The binder covers a mostly helical patch of the CRISPR system Cms protein Csm2, where an exposed tyrosine lies among leucines, a proline and several positively charged side chains. Nothing here is measured in a lab: every structure and outcome is a computed prediction.

Target: MDNVVENVLKNIPDILRGNRKKLIENADAFGEHLARNKLSTSQIRNIFNEIKTMKKFEESKDRLLLLKPKLAYLAGRHGKRTRDGLVGAVPDMVKVLSKCIDEIHNEEDFENFKQFFEAVLAYHRYYGGE

Starting binder: MEGWTFDELLGILLDMLEKAREAHRKGELEEYMFDYVEKDVKMVARSKPSELEEIKRDPRIIGLVIFLRAFKPKEFEEAVRKYAN

Binder helices 2 and 4 make most of the contacts, meeting around target Tyr73. Each round makes substitutions in the parent sequence, the best binder so far.

## Round 1

Binder Glu8 and Glu31 have no steady contact with the target. Does E8I + E31D improve predicted binding?

Result: Yes, and this becomes the parent sequence. Neither new residue engages the target, so the contacts do not explain the gain.

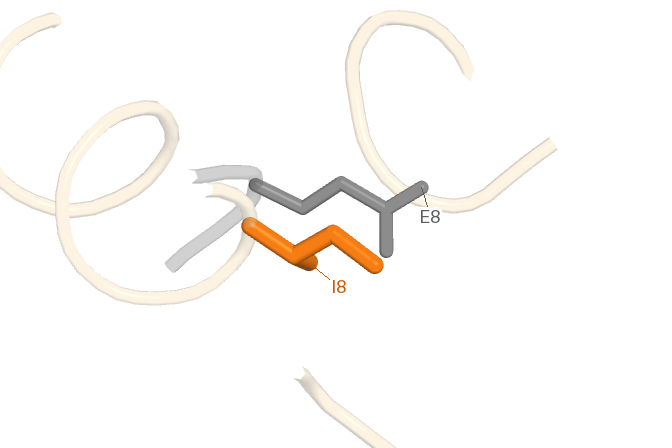
E8I, with no target residue near enough to draw; close-ups show old side chains in gray, new ones in orange and target residues in blue. Here and below, any dashes link polar atoms that lie close in one sampled model; the discussion ignores those that don't recur across predictions.

## Round 2

In the parent sequence, neither Lys39 nor Glu53 touches the target consistently. Is K39E + E53R an upgrade?

Result: Yes, a predicted upgrade, and both substitutions carry forward. Glu39 forms a salt bridge with target Arg77, while Arg53 makes no lasting contact. The new charge pair probably helps, although binder Arg60 now also brings its positive charge close to Arg77.

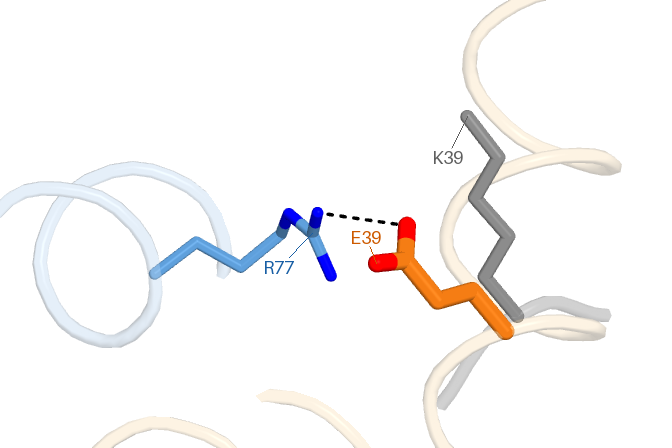
K39E beside target Arg77.

## Round 3

Binder Glu39 and Asp40 both form salt bridges with target Arg77, and Asp40 also packs against and hydrogen-bonds to target Tyr73. Does E39T + D40E leave binding unchanged?

Result: No, predicted binding drops sharply, and no reliable pose emerges. Removing one carboxylate and lengthening the other may spoil the fit around Arg77.

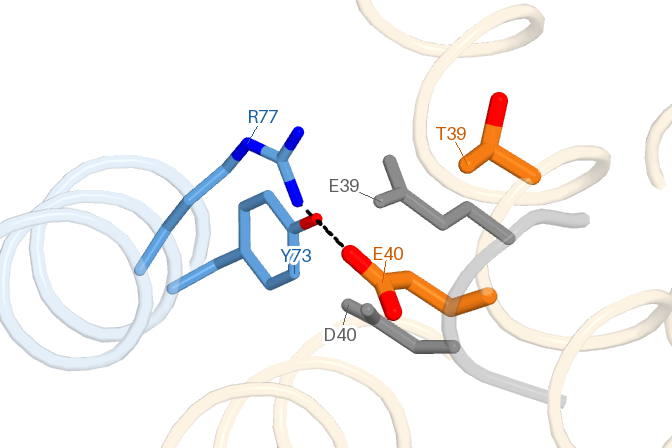
E39T + D40E with target Tyr73 and Arg77.

## Round 4

Binder Tyr36 lies against target Tyr73, Leu74 and Arg77, with a backbone hydrogen bond to Tyr73. Binder Leu64 also touches Tyr73. Is there any benefit from Y36F + L64P?

Result: None. The pair is a large predicted liability, although the contacts persist. Proline may strain helix 4, but the lost tyrosine hydroxyl could also matter.

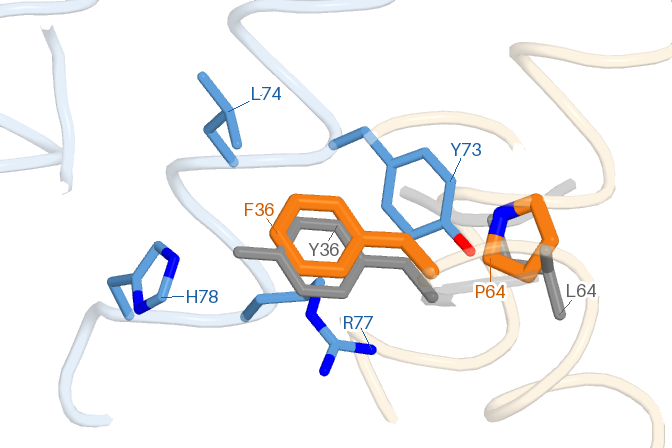
Y36F + L64P with target Tyr73, Leu74, Arg77 and His78.

## Round 5

Binder Glu30 pairs with target Lys70, close to the like charge of target Glu50. Binder Pro59 nestles against target Gly76, Arg81 and Leu86. How does E30L + P59R change binding?

Result: It severely erodes predicted binding. Leu30 only grazes Glu50, and Arg59 keeps Leu86 but puts positive charge beside Arg81. The lost salt bridge and added repulsion likely outweigh a new hydrogen bond from binder Tyr36 to target His78.

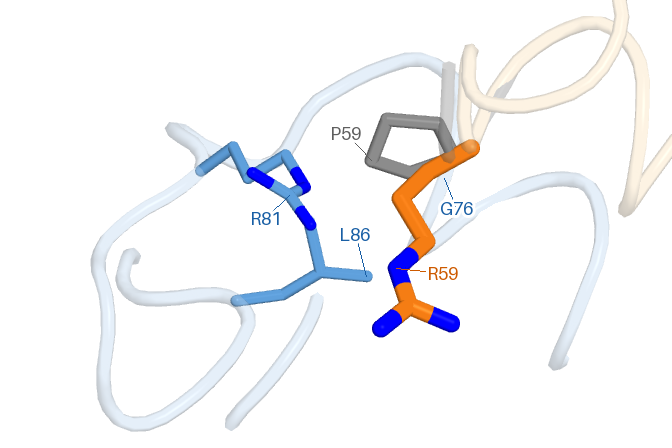
P59R with target Gly76, Arg81 and Leu86.

## Round 6

Binder Tyr36 spans target Tyr73, Leu74 and Arg77, while binder Asp58, in a loop, has no stable contact. What does Y36L + D58W do to the interaction?

Result: It loosens the predicted interaction greatly. Leu36 no longer reaches Leu74, and Trp58 finds no partner, though binder Ile55 now touches target Arg81. Leucine may cover this surface less well than a ring, or tryptophan may disturb the loop.

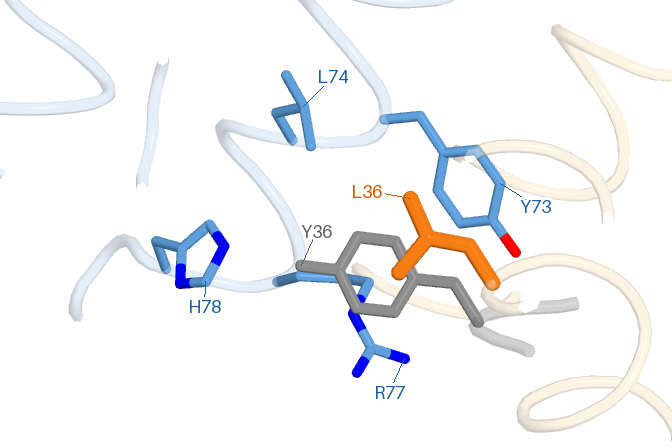
Y36L with target Tyr73, Leu74, Arg77 and His78.

## Round 7

Binder Ala70 rests on target Pro69, and binder Tyr36 on target Tyr73, Leu74 and Arg77. Does Y36W + A70M improve binding?

Result: No, it makes predicted binding much worse. Both larger residues keep their partners, but binder Val37 loses its backbone hydrogen bond to Tyr73. Extra bulk may shift the helices against the target.

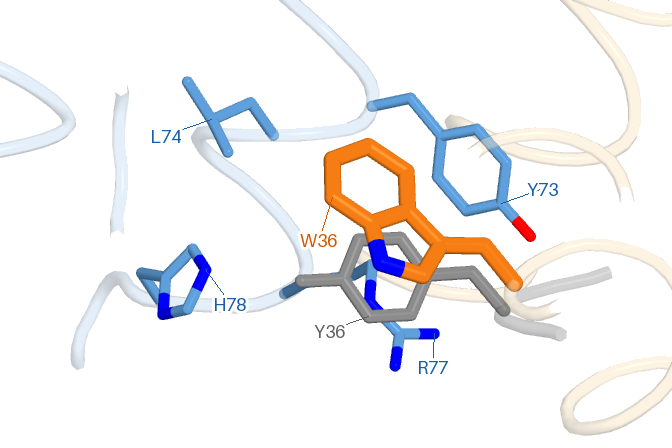
Y36W with target Tyr73, Leu74, Arg77 and His78.

## Round 8

Binder Tyr32 leans on target Asn46, and binder Phe67 on target Pro69, Lys70 and Tyr73. Is Y32R + F67Y an upgrade?

Result: No, a predicted downgrade. Arg32 trades Asn46 for a hydrogen bond to the backbone of target Ser42, near the positive charge of target Arg45. Tyr67 loses Pro69. Both repulsion and poorer packing could contribute.

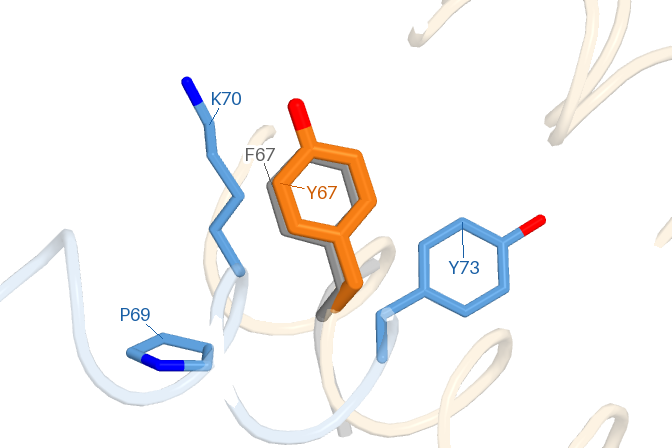
F67Y with target Pro69, Lys70 and Tyr73.

## Round 9

Binder Arg57 makes a backbone hydrogen bond with target Arg81 despite their like charges, and binder Ala70 touches target Pro69. Does R57Q + A70I leave binding unchanged?

Result: No, predicted binding falls steeply. Gln57 lets go of Arg81, while Ile70 stays on Pro69. Binder Val37 again loses its bond to target Tyr73, hinting that bulk at binder position 70 disturbs the fit.

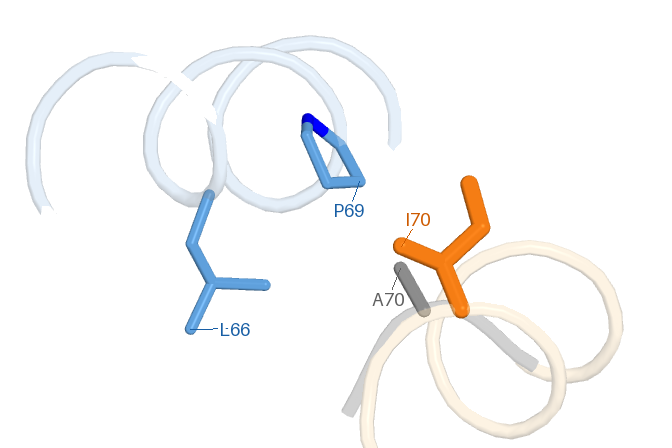
A70I with target Leu66 and Pro69.

## Round 10

Binder Tyr32 contacts target Asn46, while binder Phe67 covers target Pro69, Lys70 and Tyr73. Is there any benefit from Y32F + F67G?

Result: None. It is a major predicted liability, leaving the binder's placement uncertain. Glycine removes a central ring and favors helices poorly, a likelier cause than the missing hydroxyl at position 32.

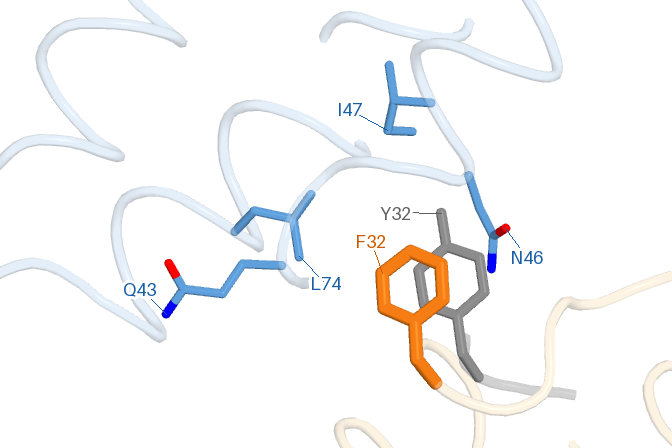
Y32F with target Gln43, Asn46, Ile47 and Leu74.

## Round 11

Binder Ile8 and Lys42 make no lasting target contacts. How does I8D + K42Q change binding?

Result: It leaves predicted binding about as is, and the parent sequence stays. Neither replacement engages the target. Tolerance of aspartate suggests that position 8 need not be hydrophobic.

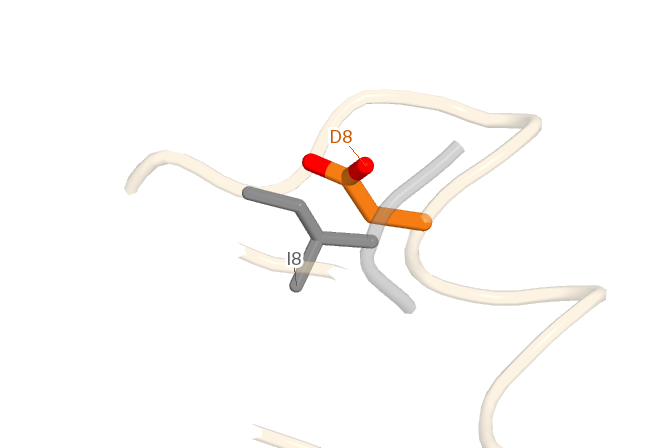
I8D, with no target residue close enough to show.

## Round 12

Binder Met33 lies across target Lys70 and Tyr73, and binder Ala70 meets target Pro69. What does M33I + A70E do to the interaction?

Result: It loosens the predicted interaction. Ile33 keeps Lys70 but misses Tyr73, perhaps because its branched side chain is shorter. Glu70 still touches Pro69, which offers nothing to pair with its charge.

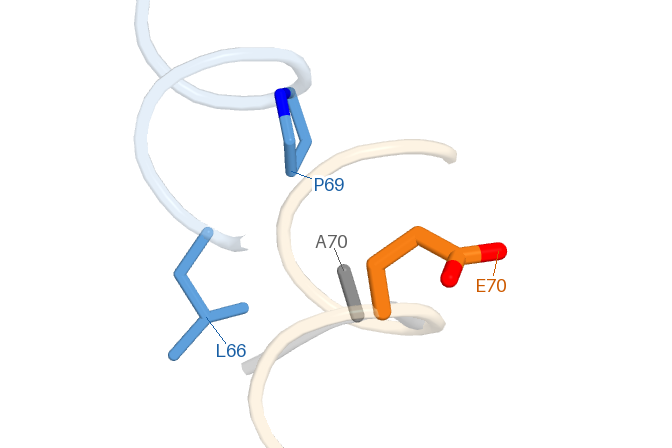
A70E with target Leu66 and Pro69.

## Round 13

Binder Tyr36 packs against target Tyr73, Leu74 and Arg77, and binder Glu39 pairs with Arg77. Does Y36E + E39D improve binding?

Result: No, predicted binding is far worse, with no dependable pose. Glutamate probably cannot replace the ring's broad packing, and the shorter aspartate may struggle to reach Arg77.

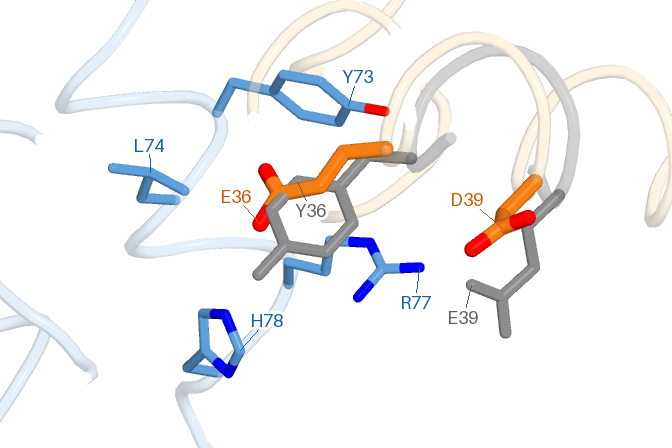
Y36E + E39D with target Tyr73, Leu74, Arg77 and His78.

## Round 14

Binder Asp40 links target Tyr73 and Arg77, while binder Phe67 touches target Pro69, Lys70 and Tyr73. Is D40E + F67Y an upgrade?

Result: No, a large predicted downgrade. Glu40 keeps the aspartate's contacts, but Tyr67 retains only Lys70, and binder Val37 loses its backbone bond to Tyr73. The space around Tyr73 seems to accommodate added length poorly.

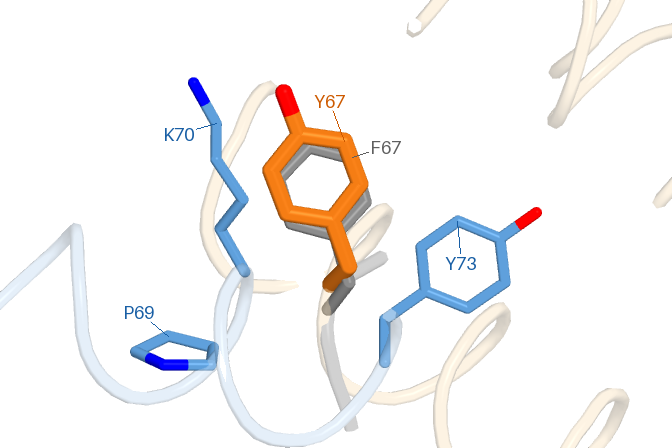
F67Y with target Pro69, Lys70 and Tyr73.

## Round 15

Binder Asp35 has no steady partner, and binder Arg60 presses against target Arg77, positive charge beside positive charge. Does D35S + R60A leave binding unchanged?

Result: No, predicted binding goes up, and this becomes the parent sequence. Ala60 still touches Arg77 and gains a backbone-to-backbone hydrogen bond with target Gly76. Less repulsion and a closer approach are plausible reasons, though Ser35, which makes no stable contact, may help indirectly.

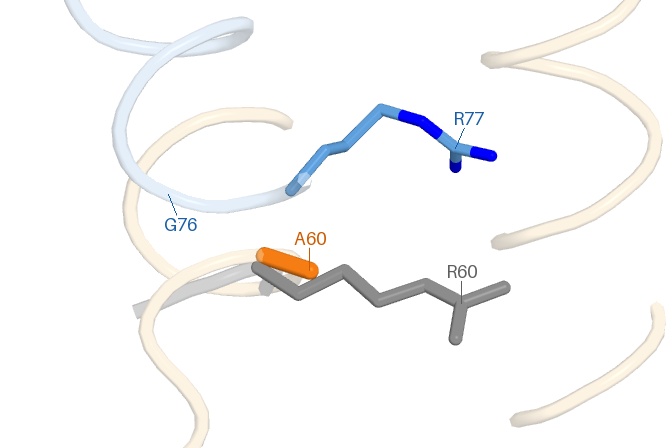
R60A with target Gly76 and Arg77.

## Round 16

Binder Met33 touches target Lys70 and Tyr73, while binder Ala60 bonds to target Gly76 and rests on target Arg77. Is there any benefit from M33I + A60R?

Result: None. It is a predicted liability. Ile33 again misses Tyr73, and Arg60 gives up the Gly76 bond and restores the like-charge pairing. This fits rounds 12 and 15, without separating the two effects.

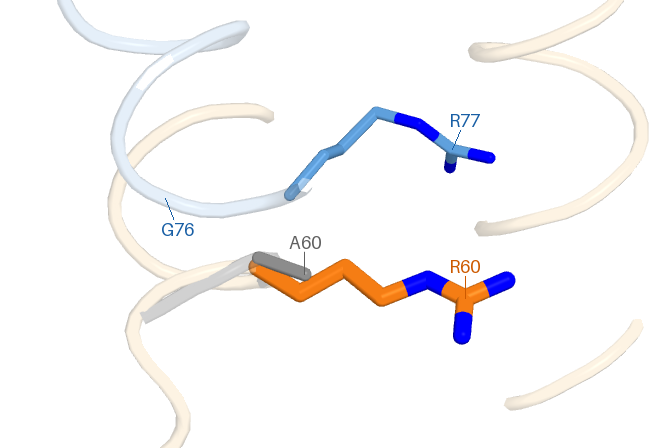
A60R with target Gly76 and Arg77.

## Round 17

Binder Glu39 and Asp40 both pair with target Arg77, and Asp40 also holds target Tyr73. How does E39R + D40N change binding?

Result: It erodes predicted binding drastically, and no trustworthy pose remains. Reversing one charge and neutralizing the other likely turns attraction to Arg77 into repulsion.

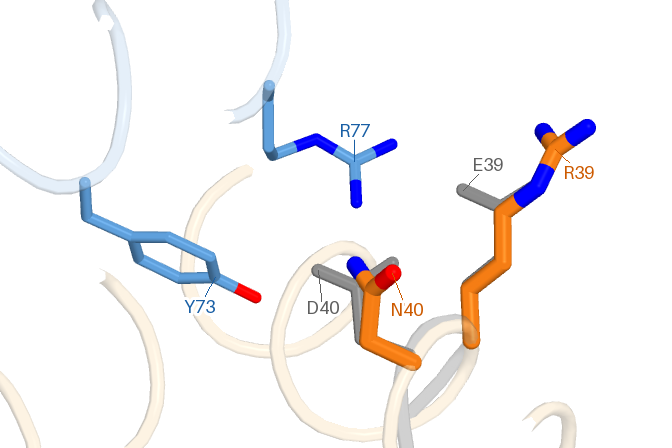
E39R + D40N, laid onto the parent sequence's pose, with target Tyr73 and Arg77.

## What the target wants

The best design comes from round 15 and carries E8I + E31D + D35S + K39E + E53R + R60A. It is predicted to bind far better than the starting binder, with a confidently modelled interface.

Final binder: MEGWTFDILLGILLDMLEKAREAHRKGELEDYMFSYVEEDVKMVARSKPSELREIKRDPAIIGLVIFLRAFKPKEFEEAVRKYAN

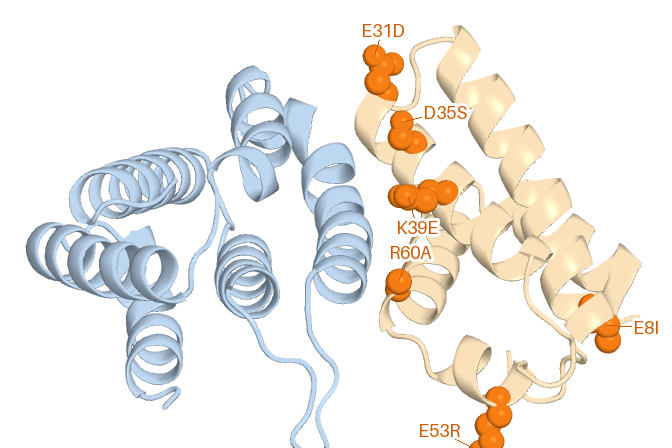
The final complex, with the target pale blue, the binder pale orange and side chains that differ from the start as orange spheres.

Because the substitutions come in pairs, preferences at single positions are inferences. The predictions favor surrounding target Tyr73 with binder Met33, Tyr36, Leu64 and Phe67, supported by a backbone hydrogen bond from Val37. They favor acids facing target Arg77, glutamate at binder position 39 and aspartate at 40, and a small, uncharged residue at 60 beside target Gly76.

At the edges, the favored binder keeps Glu30 for target Lys70, Tyr32 for target Asn46, Arg57 and Pro59 against target Arg81, and Ile66 and the small Ala70 on target Pro69.

The predictions argue against adding positive charge near the target's arginines, enlarging binder positions 40, 67 or 70, replacing Tyr36, and putting proline or glycine in the middle of helix 4.